Student: The target is a nucleotide pyrophosphohydrolase from a Candidatus Bathyarchaeota archaeon: MSPCTFNEAKRLVRELVKAKGFPDDESALTQKLLWAFVELGEAADAYKKGESWNIISEELVDAIFYILDFIGLVEKTQGIEIDVDKIFLEKWKKNMERPKQYGQRRDIKRQNPSENSIEL

The starting binder is a nanobody: QVKLQESGGGLVQPGESLTLSCAVSVRFDRNYIVGWYRQAPGKQREMVASILSNGLIIYLDSVKGRFTVSRDNTKNTVKLQMNSLKPEDTAIYYCNAARKQGLGSENYWGQGTQVTVSS

Structure prediction before any mutation:
């Protein structure tokens, strides 16, 4: 199987949801985000407990699955197209163009999260 | 099969309190998200409060600070304490349990209990 783009991964996740009969109407939107939080929490717990990098990575991929599933369900329920690869590249370019800030500030508060993203 | 039964709804005046309770037929484990949703006439069902399997609690912004969700794993119950009720809180309230199944989720819903806040 060839490497996936984000849009391709989204399509594969949506195909899995359809094939397995998982909840796939607008009422499922909130819970897909809730499960993504659960999977991130599992990854954090695994890391804190010193579990293998494979286990930690699997939990993170589970979270990515729910995130992509959410985006695809929004497309289905709203009749729109969301180009994840384009959004990713635009965010990456915007952040690469920002001045180097870390190491130059002593007490920095986030003023505009959409323009100055930091770690979770 | 998971069964959910809500109780505690009713008619109240603005500013009053109600406690909703949901009896769940199975023990909660770390594969369940539990909580409360509501649906007002002519509106879509919306999440009010959820307790994630890792213990994180998430509230609808408009109820934050007024509503408190809790669970008692020994009694297999989920409760929603609703304080400072407003007419816009009028809705049918549904208990929900969602169990992780692979990358999907099995959802169980109660039949709902009516909460009416009169003006």
């Amino acid at each position: 199987m060839s490497p996936c783009t984000f849009n391709e991964a989204k399509r594969l996740v949506r195909e899995l949801v359809k094939a397995k009969g998982f909840p796939d109407d607008e009422s499922a939107l909130t819970q897909k985000l809730l499960w993504a939080f659960v999977e991130l929490g599992e990854a954090a717990d695994a890391y804190k407990k010193g579990e293998s990098w494979n286990i930690i990575s699997e939990e993170l991929v589970d979270a990515i699955f729910y995130i992509l599933d959410f985006i695809g369900l929004v497309e289905k329920t709203q009749g729109i197209e969301i180009d994840v690869d384009k959004i990713f590249l635009e965010k990456w370019k915007k952040n690469m163009e920002r001045p180097k800030q870390y190491g130059q500030r002593r007490d920095i508060k986030r003023q505009n999260p959409s323009e100055n993203s930091i770690e979770l | 099969q998971v069964k959910l039964q809500e109780s505690g709804g009713g008619l109240v005046q603005p500013g009053e309190s109600l406690t909703l309770s949901c009896a769940v037929s199975v023990r909660f484990d770390r594969n369940y998200i539990v909580g409360w949703y509501r649906q007002a006439p002519g509106k879509q069902r919306e999440m009010v409060a959820s307790i994630l399997s890792n213990g994180l609690i998430i509230y609808l912004d408009s109820v934050k600070g007024r509503f408190t969700v809790s669970r008692d794993n020994t009694k297999n119950t989920v409760k929603l304490q609703m304080n400072s009720l407003k007419p816009e809180d009028t809705a049918i309230y549904y208990c929900n349990a969602a169990r992780k199944q692979g990358l999907g989720s099995e959802n169980y819903w109660g039949q709902g209990t009516q909460v009416t806040v009169s003006s």

How does it sit?

Tutor: It lies against a mostly helical surface. Binder Ile33, Leu52 and Ile58 cover a hydrophobic patch formed by target Leu34, Trp35, Phe37 and Val38. In CDR3, Asn96 and Asn107 hydrogen-bond to target Gln31, Lys100 pairs with target Glu39, and Leu103 reaches target Leu16 and Phe65. Numbering is sequential along each chain, not by an antibody scheme. All structures here are computed predictions, and the effects come from scoring their interfaces rather than from measurement.

Student: What do Ile33Met, Ile58Phe and Leu103Ile do together?

Tutor: Ile33 touches target Leu34, Trp35 and Val38, Ile58 meets target Phe37, and Leu103 adds a backbone hydrogen bond with target Tyr66 to its packing. Predicted affinity is higher, so this candidate becomes the parent. Met33 trades target Val38 for Gln31, Phe58 adds target Leu34, and Ile103 keeps the leucine's contacts. Fuller hydrophobic coverage may help, though no replacement is isolated.

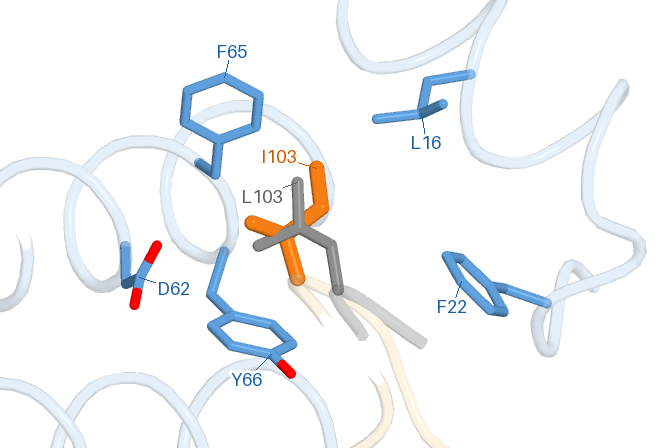
Leu103Ile near target Leu16, Phe65 and Tyr66, with the old side chain gray, the new one orange and target residues blue. Throughout, dashed lines are the polar contacts of just the one model drawn; a bond that most other predictions lack is treated as absent in the text.

Student: And Gly104Pro, Ser105Ala and Asn107Lys?

Tutor: Gly104's backbone bonds to target Tyr66, Ser105 and Asn107 bond to target Gln31, and Ser105 also touches target Trp35. The candidate is far inferior by the score and cannot be placed reliably. Proline restricts the backbone and lacks an amide hydrogen, while alanine lacks serine's hydroxyl, so the loop may lose both shape and bonding.

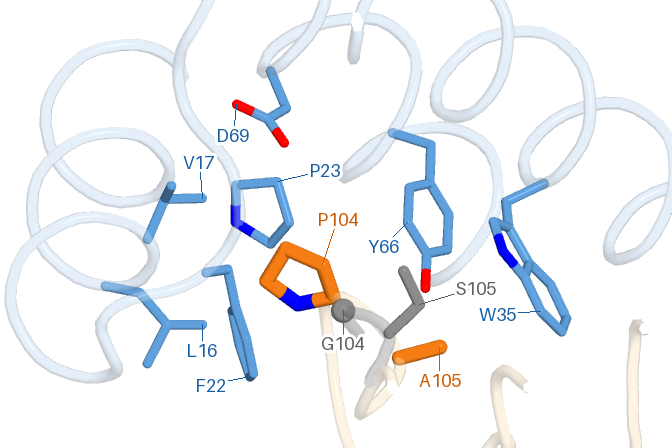
Ser105Ala and Gly104Pro near target Phe22, Trp35 and Tyr66.

Student: What about Leu56Arg, Ala98Phe and Ile103Leu?

Tutor: Leu56 has no consistent partner, Ala98 touches target Trp35, and Ile103 contacts target Leu16, Phe65 and Tyr66. The set is predicted to be neutral, and the parent stays. Arg56 reaches target Phe37 and Phe98 adds target Gln31, but Leu103 leaves target Leu16 and binder Ser105 loses contacts. Gains and losses may cancel.

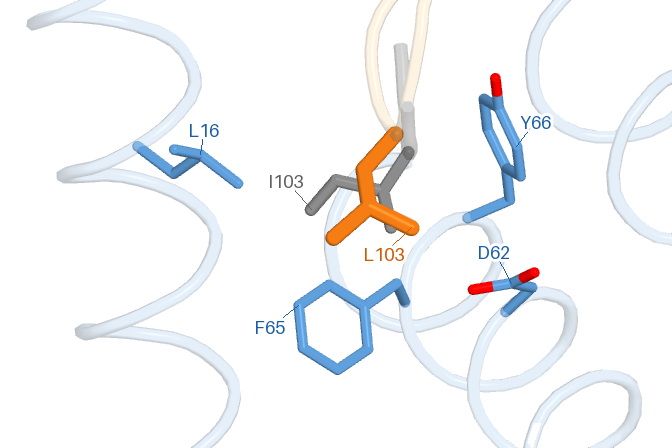
Ile103Leu among target Leu16, Asp62, Phe65 and Tyr66.

Student: How does Asn31Lys fare?

Tutor: Binder Asn31, in CDR1, only grazes target Trp35. The replacement is predicted to be beneficial and joins the parent. Lys31 makes equally little contact, so packing doesn't explain it. Longer-range attraction to target Glu39 and Glu42 is one possibility.

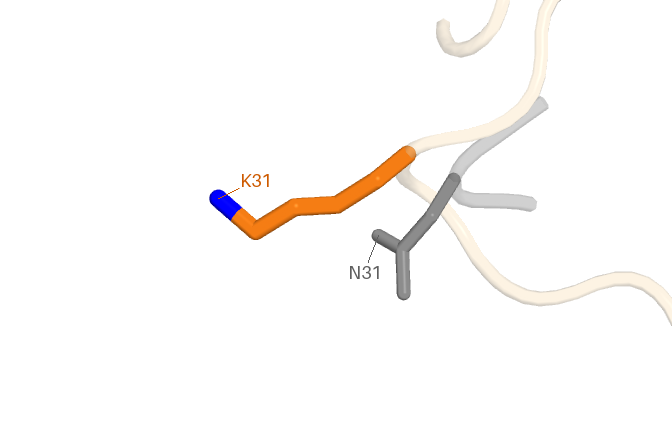
Asn31Lys, with no target residue close enough to be drawn.

Student: What follows from Ala98Asn, Lys100Tyr and Gln101Glu?

Tutor: Ala98 brushes target Gln31 and Trp35, and Gln101 brushes target Phe22. Lys100 lies against target Trp35 and forms salt bridges with target Glu39 and Asp62. Predicted affinity is lower. Asn98 bonds to target Gln31 and Trp35, Tyr100 bonds to target Glu39, and Glu101 rests on target Phe22. However, the salt bridges disappear, as do bonds from binder Asn96 and Ser105 to target Gln31, which may outweigh the gains.

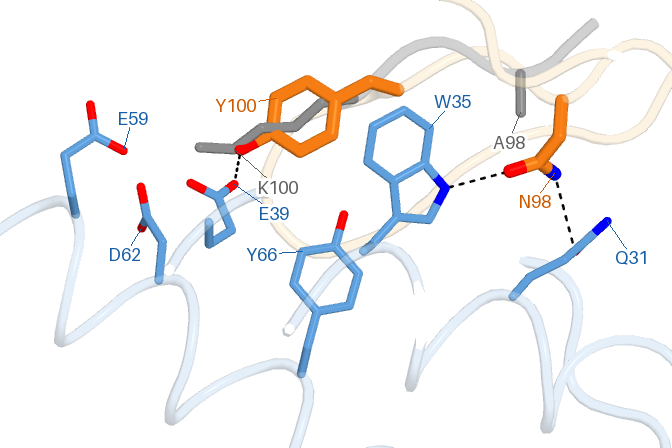
Lys100Tyr and Ala98Asn with target Gln31, Trp35, Glu39 and Asp62.

Student: Suppose Arg99Leu accompanies Lys100Tyr and Gln101Glu instead?

Tutor: Arg99 only skims target Trp35, and the other two start as before. Predicted affinity is about unchanged, so nothing is kept. Tyr100 lies against target Trp35, Glu39 and Tyr66, while Leu99 stays marginal. Binder Lys31 now pairs with target Glu39, perhaps compensating for the missing Lys100.

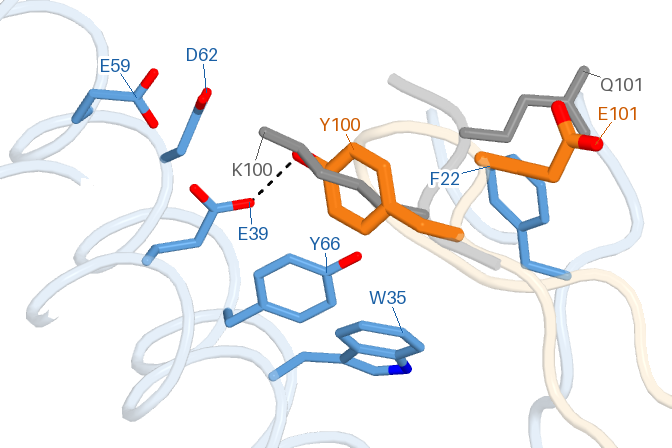
Lys100Tyr and Gln101Glu with target Phe22, Trp35, Glu39 and Tyr66.

Student: And Gln101Glu alone?

Tutor: Gln101 has just that glancing contact with target Phe22. The candidate is level with the parent by the score and is set aside. Glu101 settles against the ring, apparently to little effect.

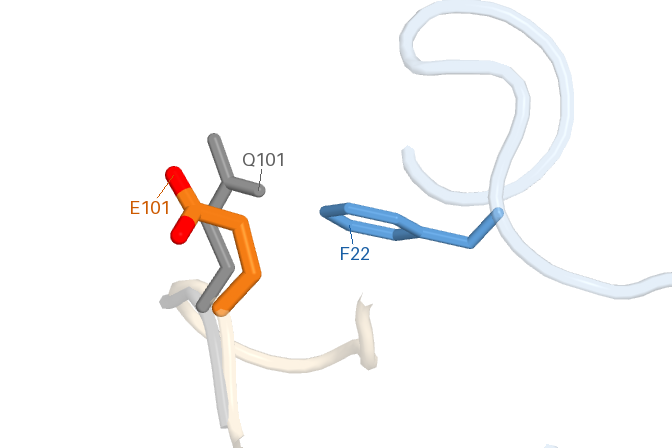
Gln101Glu beside target Phe22.

Student: What does Asn54Phe do in CDR2?

Tutor: Asn54 scarcely reaches target Phe37 and Val38. This replacement is predicted to be deleterious. Phe54 contacts target Val38, Gly41 and Glu42, but binder Leu52 and Leu56 lose target Phe37, and binder Phe58 loses target Thr30. The ring may displace its neighbours.

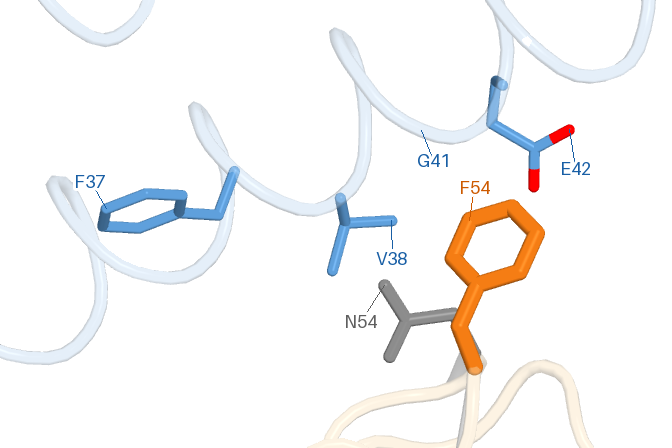
Asn54Phe near target Phe37, Val38, Gly41 and Glu42.

Student: How about Met33Gly, Arg99Tyr and Gln101Ile?

Tutor: Met33 rests on target Gln31, Leu34 and Trp35, whereas the other two hardly touch the target. Predicted affinity is much lower, and no dependable binding arrangement emerges. Removing methionine's central packing is a plausible cause, although the other replacements could contribute.

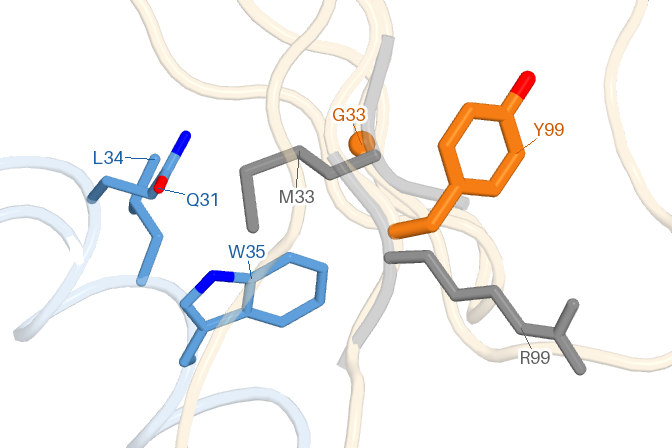
Met33Gly and Arg99Tyr with target Gln31, Leu34 and Trp35.

Student: What if Ala98Asn, Arg99Leu and Lys100Tyr are combined?

Tutor: Ala98 and Arg99 are marginal contacts of target Trp35, and Lys100 pairs with target Glu39 and Asp62. This candidate is superior by the score and becomes the parent. Asn98 bonds to target Gln31 and Trp35, Tyr100 bonds to target Glu39 and meets target Trp35 and Tyr66, and Leu99 has no stable partner. Binder Lys31 gains packing on target Trp35 and a salt bridge with target Glu42. Each replacement also appears in candidates that bring no gain, so the benefit seems to depend on the combination.

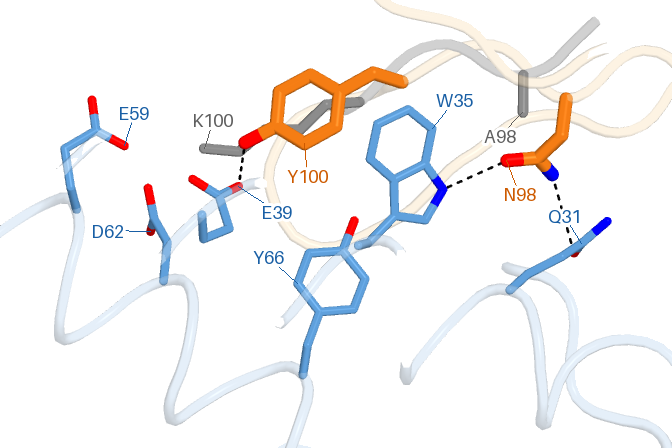
Lys100Tyr and Ala98Asn near target Gln31, Trp35, Glu39 and Tyr66.

Student: What happens with Lys31Asn, Phe58Ile and Asn98Ala?

Tutor: Lys31 and Asn98 hold the contacts just described, and Phe58 covers target Thr30 and Leu34. The set is predicted to be strongly deleterious. Asn31 offers target Glu42 only a hydrogen bond, Ile58 loses target Thr30, and Ala98 has no side-chain amide to bond with. These losses probably add up.

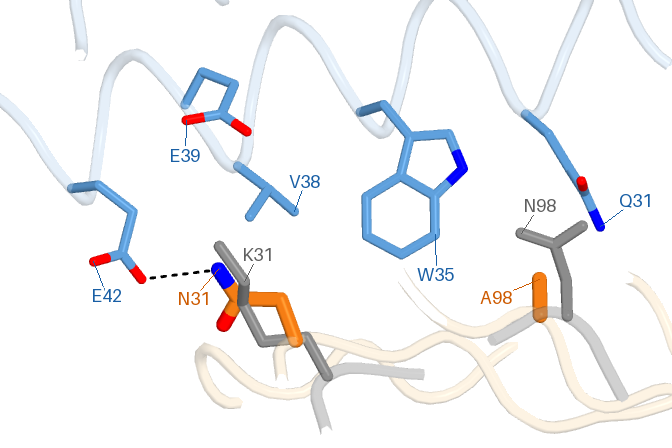
Lys31Asn and Asn98Ala with target Gln31, Trp35 and Glu42.

Student: And Lys31Asn with Tyr100Lys and Glu106Tyr?

Tutor: Lys31 pairs with target Glu42, Tyr100 contacts target Trp35, Glu39 and Tyr66, and Glu106 has no regular partner. By the score, the candidate is inferior. Tyr106 reaches target Phe22 and the backbone of target Lys20, and Lys100 pairs with target Glu39. That seemingly fails to repay the lost Lys31 salt bridge and Tyr100 packing.

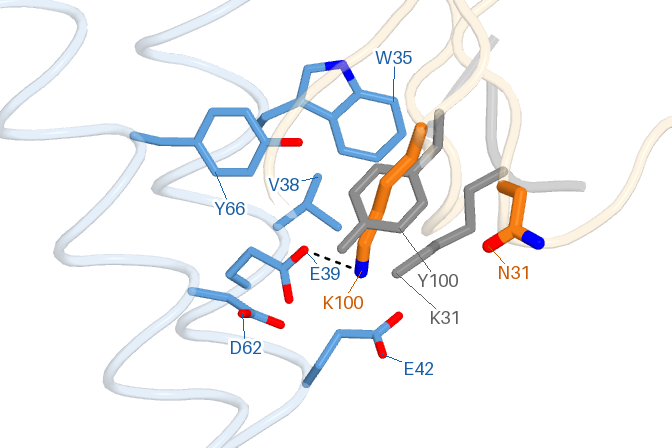
Tyr100Lys and Lys31Asn near target Trp35, Glu39, Glu42 and Tyr66.

Student: What about Lys31Asn and Tyr100Lys with Ile103Leu?

Tutor: The first two start from those same contacts, and Ile103 sits on target Leu16 and Phe65. Here predicted affinity is far lower. Asn31 loses target Glu42 and Lys100 lacks tyrosine's contact with target Tyr66, while Leu103 keeps its partners and adds target Asp62. The contacts don't explain the size of the drop.

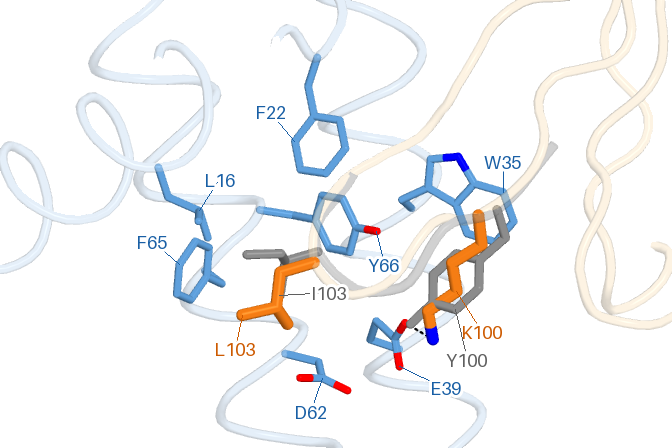
Ile103Leu and Tyr100Lys with target Leu16, Trp35, Glu39 and Phe65.

Student: What does Lys31Asn do by itself?

Tutor: Lys31 touches target Trp35 and pairs with target Glu42. Replacing it is predicted to be deleterious. Asn31 keeps the tryptophan contact but loses the salt bridge, supporting the idea that positive charge suits this position.

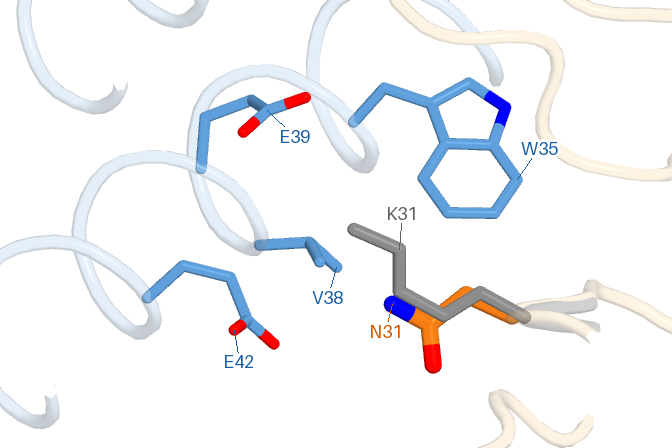
Lys31Asn beside target Trp35, Val38, Glu39 and Glu42.

Student: And Asn98Asp?

Tutor: Asn98 hydrogen-bonds to target Gln31 and Trp35. The candidate is markedly inferior by the score. Asp98 retains both partners, although binder Tyr37 loses its bond to the backbone of target Ser27. The large penalty may come from partly burying a negative charge near an acidic surface.

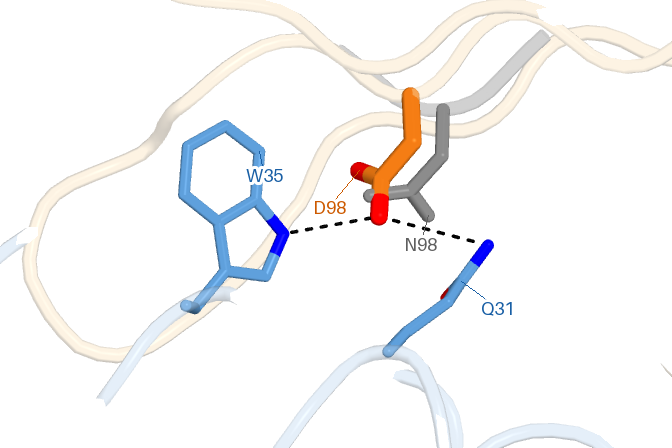
Asn98Asp beside target Gln31 and Trp35.

Student: How does Asn54Thr fare?

Tutor: Asn54 now just brushes target Val38. Predicted affinity is much lower. Thr54 packs against that valine, and binder Tyr37 again loses its bond to target Ser27. Threonine's branching might strain the loop, but the contacts offer no clear explanation.

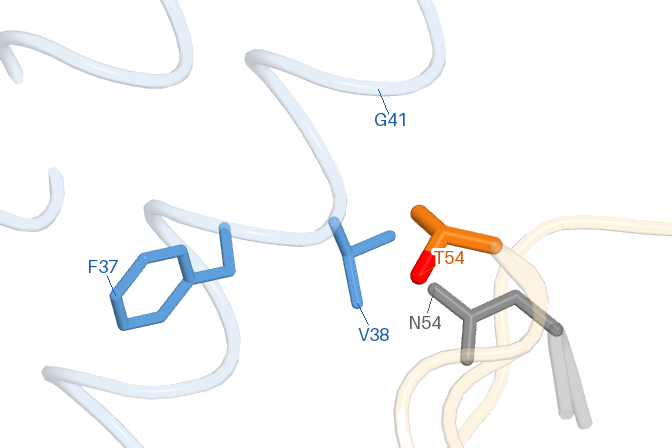
Asn54Thr near target Phe37, Val38 and Gly41.

Student: Which design is best overall?

Tutor: It is the parent carrying Asn31Lys, Ile33Met, Ile58Phe, Ala98Asn, Arg99Leu, Lys100Tyr and Leu103Ile. Its predicted affinity is far higher than the starting design's, with moderate confidence in the modelled interface.

Its sequence is: QVKLQESGGGLVQPGESLTLSCAVSVRFDRKYMVGWYRQAPGKQREMVASILSNGLIFYLDSVKGRFTVSRDNTKNTVKLQMNSLKPEDTAIYYCNANLYQGIGSENYWGQGTQVTVSS

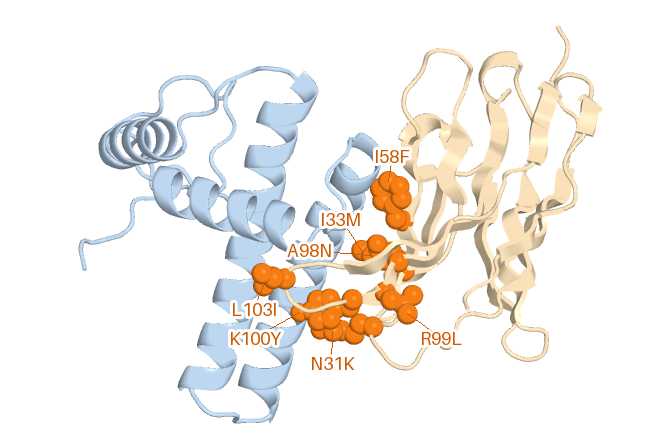
The whole final complex, with the target pale blue, the binder pale orange and side chains that differ from the start as orange spheres.

Student: So what does this target want from a binder?

Tutor: The predictions favor hydrophobic side chains over target Leu34 and Trp35, supplied by binder Met33, Leu52 and Phe58, with Ile103 against target Leu16 and Phe65. They favor neutral hydrogen-bonding groups around target Gln31, from binder Tyr37, Asn96, Asn98 and Asn107. A positive Lys31 near target Glu42 has the most direct support, while Tyr100, against target Trp35, Glu39 and Tyr66, is favored in company with Asn98 and Leu99.

On the binder, they disfavor a negative charge at 98 and phenylalanine or threonine in place of Asn54, even though those add contacts. Less certainly, since the replacements come in groups, they argue against stripping the side chain from 33 or disturbing Gly104, Ser105 and Asn107.